Nanobody variants against a Bifidobacterium DUF2442 protein

Target, the DUF2442 domain-containing protein from Bifidobacterium: MWVTDAVALDGSHVALRFSDGHCGVLDMSPYMDDGVFKRLRDPNVFKTARAGVSTVEWDNGTIDVAPETAYAQAVPFGA

Starting nanobody, numbered sequentially along the chain: QVQLQESGGGLVQAGGSLRLSCAASGSIDNLLAMGWYRQAPGKQRELVAAILNGGGLLYANSVKGRFTISRDNAANTVYLQMNSLKPEDTAVYYCNVLLLSSEGPFLLYWGQGTQVTVSS

Modelled complex:
Amino acid sequence: MWVTDAVALDGSHVALRFSDGHCGVLDMSPYMDDGVFKRLRDPNVFKTARAGVSTVEWDNGTIDVAPETAYAQAVPFGA
Amino acid sequence: QVQLQESGGGLVQAGGSLRLSCAASGSIDNLLAMGWYRQAPGKQRELVAAILNGGGLLYANSVKGRFTISRDNAANTVYLQMNSLKPEDTAVYYCNVLLLSSEGPFLLYWGQGTQVTVSS
């Protein structure tokens, strides 16, 4: 399972599409106090969200989330 | 292509209520979400509320219990009922539509925005 598209919606939410066609919204705010994810608090960094090789990434790949974590935590758009 | 028209903004006293409306026109194939975002002066745009295609609702923590998002399915219109308004709610409110294009990428459409001003 991997992320095929990502777009930042605001300063903490990203819409994601996965390889199985599943789509959801991932809220990154719970993670922004931890390590490298603190950099996501900067809206200039957060807006760089994109689908990388296997998952959502920011800042040219220096920040990412494990694809299984993104899949489990994203709130699905539809049934 | 989708066009969005917001209405319902204005000036209101703290504790008051407003109802925002957003009518979407054009091709609404593969709709994923409709929602409201806001941007106050000097701040970034933030999600206020969204209604997801499967019926799920998202709210910013700062508006839970005070704001209600709803949708008229027949009219492709989304509403935001804003109760117990505070001066901190002052912002330009934007309607948004998220679609999945036939090629696979997300498509985001934004309205022009409507000003909400809450005086103390």
């Amino acid at each position: 399972m991997w992320v095929t598209d990502a777009v930042a919606l605001d300063g903490s939410h990203v819409a994601l599409r996965f390889s199985d066609g599943h789509c959801g919204v991932l809220d990154m705010s719970p993670y922004m106090d931890d390590g490298v994810f603190k950099r996501l608090r900067d809206p200039n960094v957060f807006k760089t969200a994109r689908a990388g090789v296997s998952t959502v990434e920011w800042d040219n790949g220096t920040i990412d989330v494990a694809p299984e974590t993104a899949y489990a935590q994203a709130v699905p758009f539809g049934a | 292509q989708v066009q969005l028209q917001e209405s319902g903004g204005g000036l209101v006293q703290a504790g008051g209520s407003l109802r925002l409306s957003c009518a979407a026109s054009g091709s609404i194939d593969n709709l994923l979400a409709m929602g409201w975002y806001r941007q106050a002066p000097g701040k970034q745009r933030e999600l206020v509320a969204a209604i997801l295609n499967g019926g799920g609702l998202l709210y910013a923590n700062s508006v839970k219990g005070r704001f209600t998002i709803s949708r008229d399915n027949a009219a492709n219109t989304v509403y935001l009922q804003m109760n117990s308004l505070k001066p901190e709610d002052t912002a330009v409110y934007y309607c948004n539509v998220l679609l999945l294009s036939s090629e696979g990428p997300f498509l985001l459409y934004w309205g022009q925005g409507t000003q909400v001003t809450v005086s103390s």

All structures and binding effects described here come from computation, and none has been measured in a laboratory.

1. Nanobody L100, in CDR3, rests against target R17. What does L to T at position 100 do? Prediction: the variant ranks about the same, so the starting design remains the incumbent. T100 and neighbouring S101 hydrogen-bond to R17, perhaps an even trade for leucine's nonpolar contact.

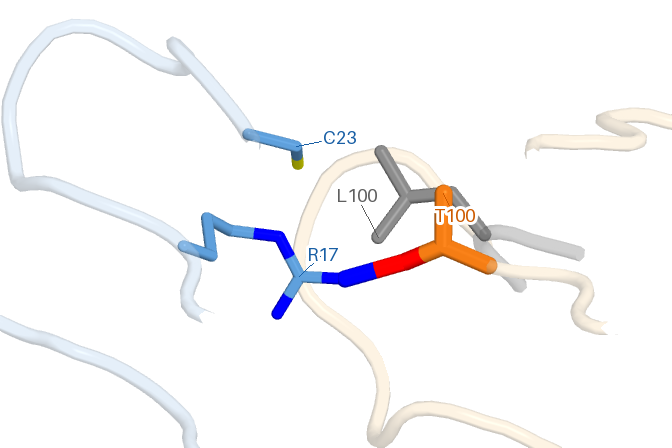
L to T at position 100 beside target R17 and C23, with the old side chain gray, the new one orange and target residues blue. Here and below, any dashes link polar atoms that lie close in one sampled model; only those that persist from model to model count as bonds in the text.

2. In CDR2, L52 touches target F77. How does L to V at position 52 fare? Prediction: it ranks worse and is dropped. No reliable bound arrangement emerges, but the shorter valine may struggle to reach the aromatic ring.

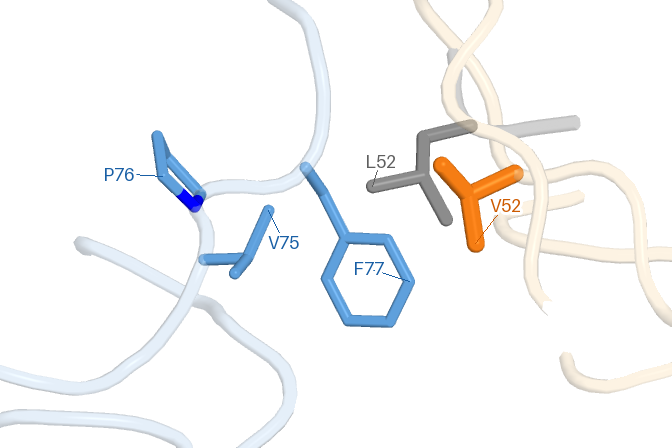
L to V at position 52, with target V75, P76 and F77.

3. CDR3's F106 contacts target D5, V7, A15, L16, R17 and C23, and its backbone hydrogen-bonds to D5. What follows from F to N at position 106? Prediction: binding is greatly impaired, and the incumbent stays. The placement becomes uncertain, probably because a small polar amide cannot cover this broad patch of target strands as a ring does.

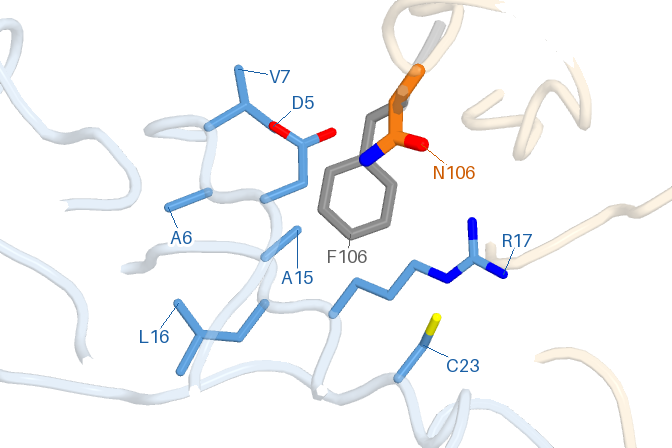
F to N at position 106, overlaid on the earlier design's pose, with target D5, A6, V7, A15, L16, R17 and C23.

4. Nanobody L52 meets target F77, while CDR3's L108 meets target V7. What if L to F at position 52 comes with L to Q at position 108? Prediction: binding improves, and this becomes the incumbent. F52 reaches target L9 and V25 as well as F77, whereas Q108 only grazes V7. Framework Y37 trades its packing for a hydrogen bond to target L9's backbone. Wider hydrophobic coverage by the ring is a plausible cause, though neither mutation is tested alone.

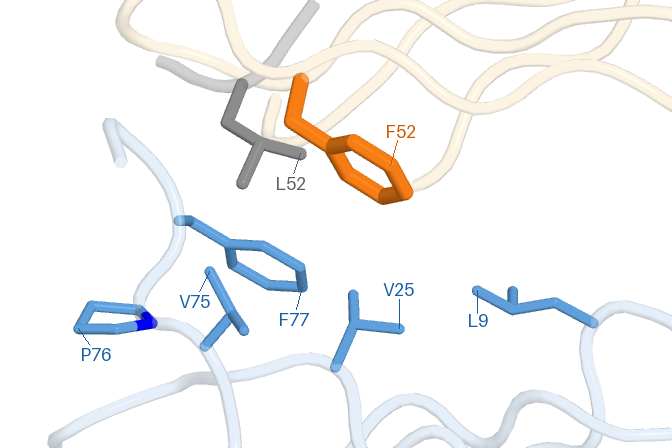
L to F at position 52, with target L9, V25, V75, P76 and F77.

5. CDR2's G54 now just brushes target G78. Does G to N at position 54 matter? Prediction: binding is essentially unchanged, and glycine stays. N54 touches target F77 and hydrogen-bonds to the backbone of P76, apparently for no net gain.

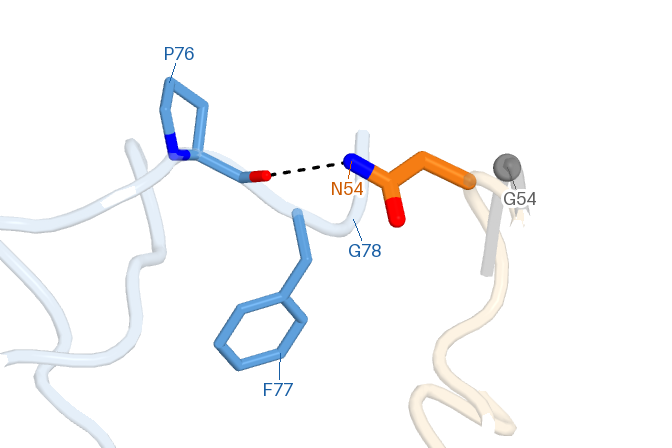
G to N at position 54, with target P76, F77 and G78.

6. CDR2's G55 has no lasting target contact, and L100 lies against target R17. What comes of G to S at position 55 with L to P at position 100? Prediction: a much weaker binder is expected, so neither is kept. No dependable complex is modelled. Adding proline or removing glycine could each distort a loop by restricting its backbone.

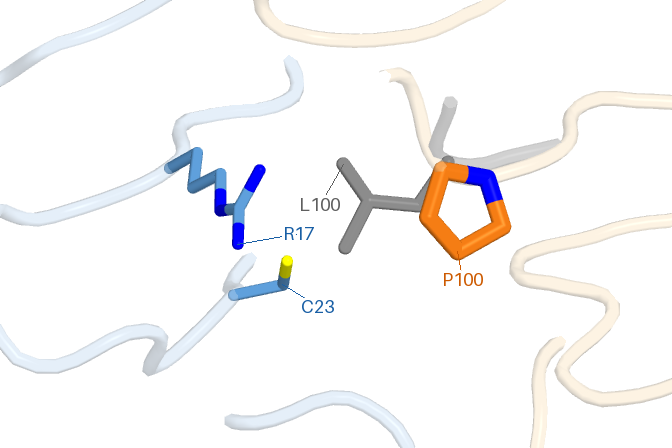
L to P at position 100, overlaid on the earlier design's pose, with target R17 and C23.

7. Nanobody L100 and F106 both touch target R17, with F106 also covering the surrounding strands. How about L to W at position 100 and F to I at position 106? Prediction: the pair ranks far worse and is discarded. With the docking unresolved, the lost ring at 106 is a suspect, as in variant 3, but bulky tryptophan may contribute.

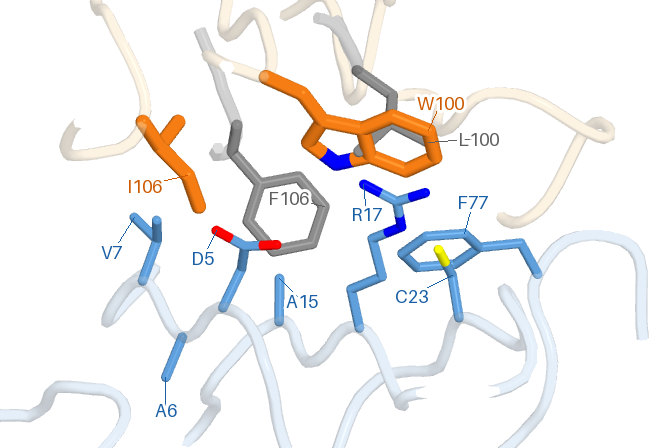
F to I at position 106 and L to W at position 100, with target D5, A6, V7, A15, R17, C23 and F77.

8. CDR2's N53 makes a backbone-to-backbone hydrogen bond with target G78, and L100 contacts target R17. What happens with N to A at position 53 and L to Y at position 100? Prediction: binding diminishes sharply, leaving the incumbent in place. Y100 touches target R17 and C23, but A53 loses steady contact. A loosened CDR2 may outweigh the added packing, although the two effects cannot be separated.

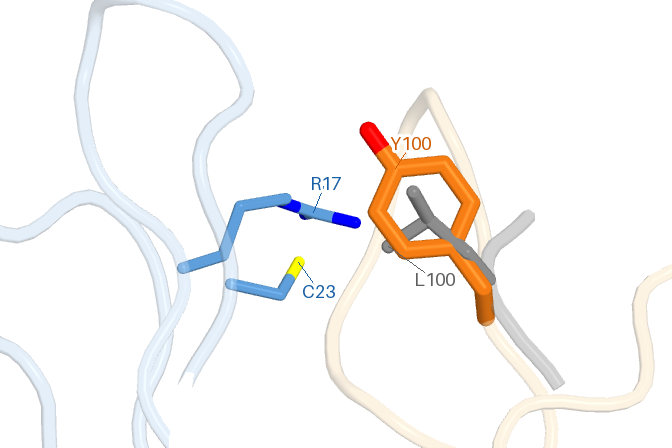
L to Y at position 100, with target R17 and C23.

9. In CDR2, G54 skims target G78 and L58 leans on target H13. Where do G to Q at position 54 and L to N at position 58 lead? Prediction: to a far weaker binder, which is set aside. Its placement is unreliable. Since position 54 tolerated an amide in variant 5, losing leucine's nonpolar surface seems the likelier cause.

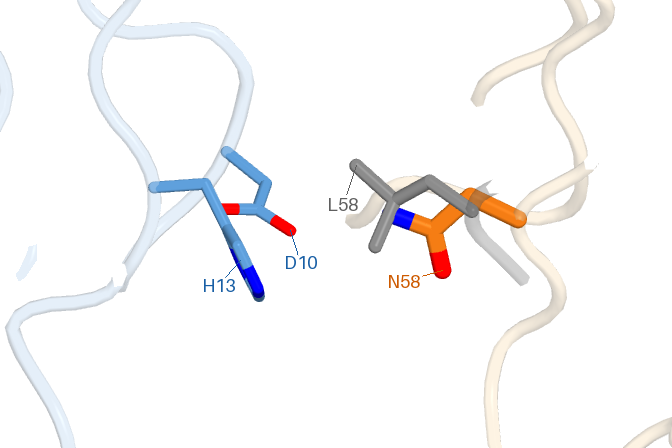
L to N at position 58, with target D10 and H13.

10. CDR2's L57 makes no steady contact with the target. What is the effect of L to T at position 57? Prediction: it boosts binding and gives a new incumbent. T57 makes no steady contact either, yet nanobody L32 gains target C23, and N53 hydrogen-bonds to target G78's backbone. The benefit may be indirect, through loop shape; the residue's own contacts do not explain it.

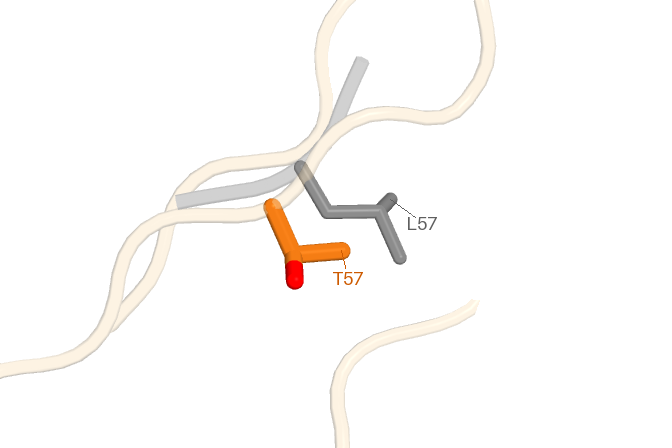
L to T at position 57, with no target residue close enough to draw.

11. In this incumbent, G54 pairs backbone to backbone with target F77. How does G to N at position 54 do here? Prediction: it ranks worse, and glycine is retained. N54 again touches F77 and bonds to target P76's backbone, but the pairing disappears, as do contacts from nanobody L32 and N53. Glycine may simply have more to lose than in variant 5.

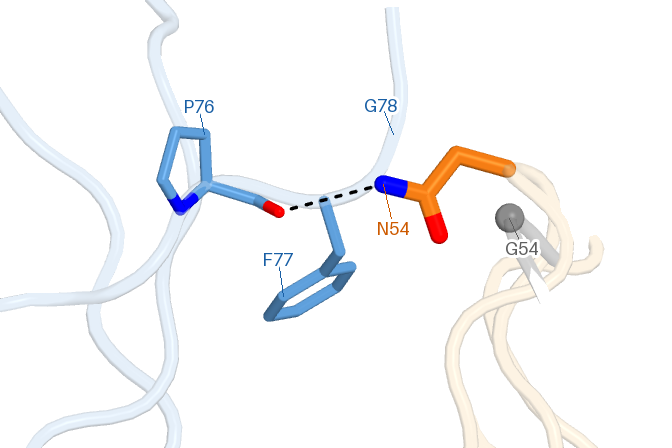
G to N at position 54, with target P76, F77 and G78.

12. Nanobody L58 sits against target H13, close to the acidic D10. What about L to K at position 58? Prediction: binding is severely impaired, so leucine stays. The model settles on no convincing complex, suggesting that nonpolar packing matters more here than a positive charge.

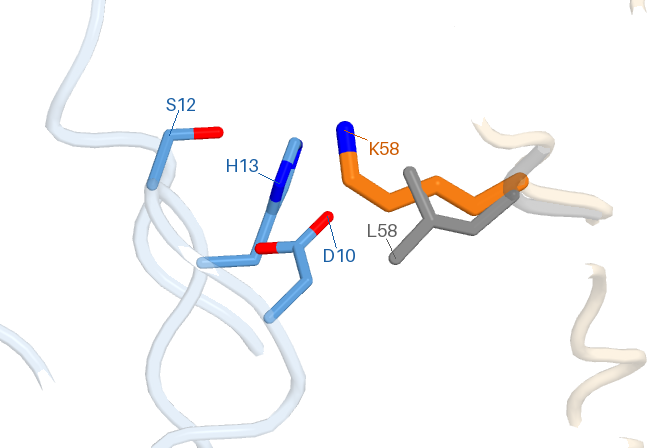
L to K at position 58, overlaid on the earlier design's pose, with target D10, S12 and H13.

13. CDR2's G56 has no consistent target contact, while CDR3's L98 touches target F77. What results from G to N at position 56 with L to R at position 98? Prediction: the variant ranks much worse and is not kept. The binding geometry is uncertain. Burying a charge beside F77 could be costly, though the glycine mutation may share responsibility.

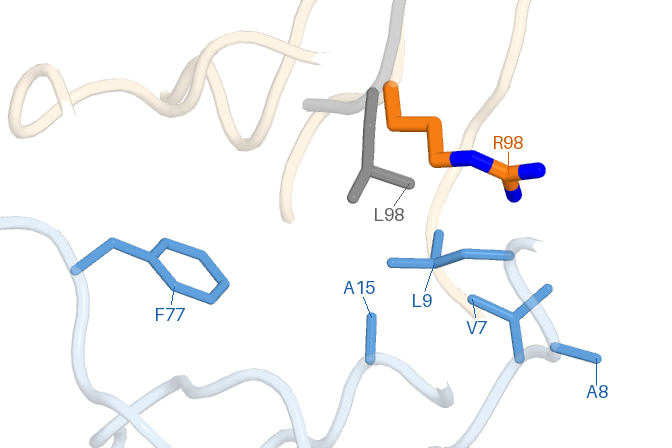
L to R at position 98, with target V7, A8, L9, A15 and F77.

14. CDR3's P105 makes only glancing contact with target D5. What does P to R at position 105 bring? Prediction: a stronger binder is expected, and it takes over as incumbent. R105 lies against D5, and nanobody F106 gains target A6, although L32 and N53 lose some contacts. Attraction between arginine and aspartate probably helps.

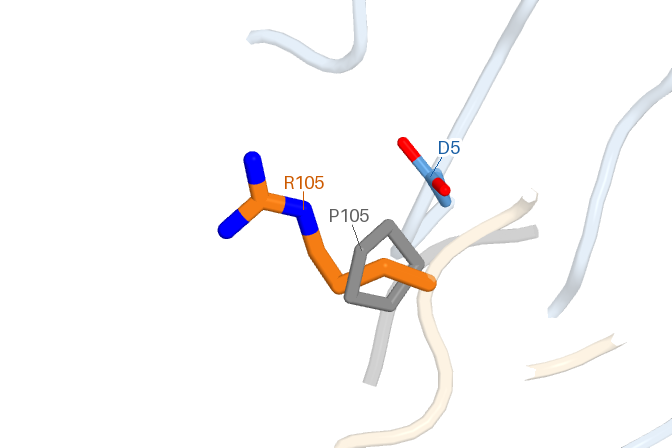
P to R at position 105, with target D5.

15. CDR1's L32 touches target F77. How does L to R at position 32 compare? Prediction: it diminishes binding and is dropped. R32 still touches F77, so the contacts do not account for the decline; a charged group may suit this nonpolar spot less well.

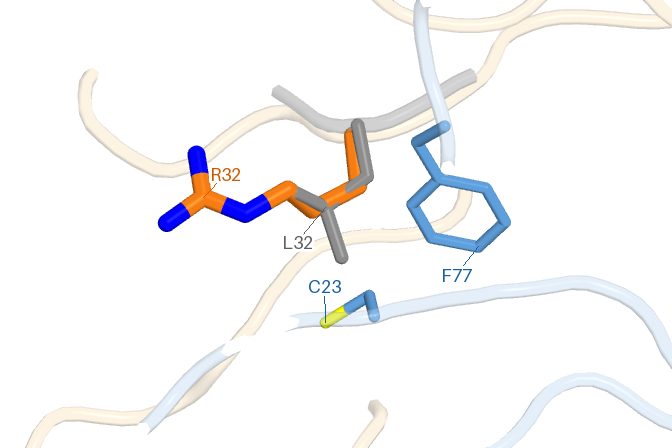
L to R at position 32, with target C23 and F77.

16. Nanobody F52 spans target L9, V25 and F77, and L58 meets target H13. What do F to Y at position 52 and L to V at position 58 do together? Prediction: they rank far worse, and the incumbent stands. Y52 keeps only F77, and V58 loses steady contact. The hydroxyl may fit poorly among hydrophobic residues, valine may be too short, or both.

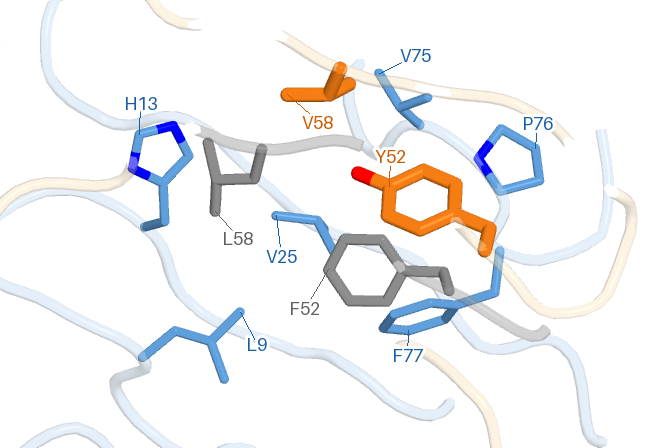
F to Y at position 52 and L to V at position 58, with target L9, H13, V25, V75, P76 and F77.

17. Nanobody N53 now lightly touches target F77 and G78, while L100 contacts target R17. What of N to L at position 53 with L to V at position 100? Prediction: binding improves, and both are carried forward. L53 nestles against F77 and G78 and pairs with F77's backbone, V100 keeps R17, and nanobody L32 regains target C23. A better-seated CDR2 may be responsible, but neither mutation is isolated.

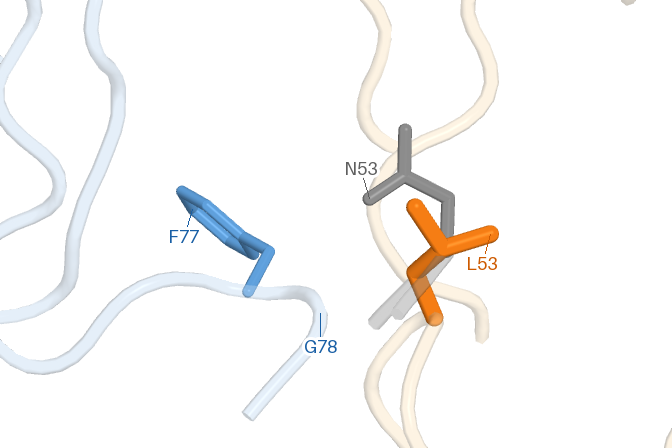
N to L at position 53, with target F77 and G78.

Variant 17 is the best overall, ranking far better than the start with a confidently modelled interface. It carries F52, L53, T57, V100, R105 and Q108.

Final sequence: QVQLQESGGGLVQAGGSLRLSCAASGSIDNLLAMGWYRQAPGKQRELVAAIFLGGGTLYANSVKGRFTISRDNAANTVYLQMNSLKPEDTAVYYCNVLLVSSEGRFLQYWGQGTQVTVSS

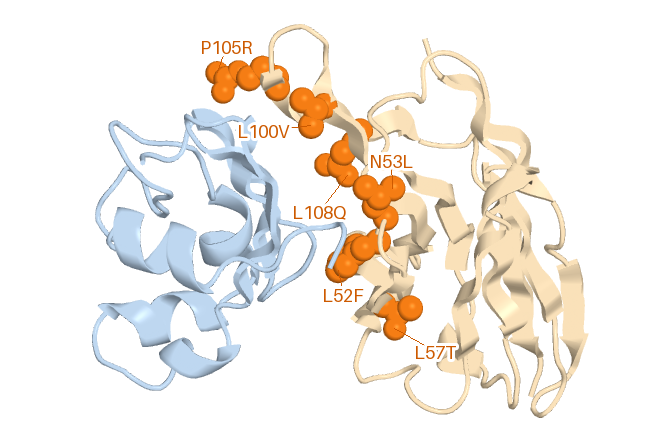
The final complex, with the target pale blue, the nanobody pale orange and side chains that differ from the start as orange spheres.

What does this target want? The predictions favor a hydrophobic cradle around target F77, formed by nanobody L32, A33, F52, L53 and L98, with backbone hydrogen bonds from L53 and G54. They also favor phenylalanine at nanobody position 106, spread over the target strands from D5 to C23, and arginine at 105, which forms a salt bridge with target D5 in the final model. Leucine at 58 suits target H13, modest side chains at 100 suit target R17, and threonine at 57 seems to help indirectly.

The predictions disfavor shrinking nanobody residue 52, removing the ring at 106, replacing G54 once its backbone is paired, and placing positive charge at 32 or 58. Arginine at 98, tyrosine at 52, alanine at 53, and proline or aromatics at 100 also fare poorly, but only paired mutations support those cautions.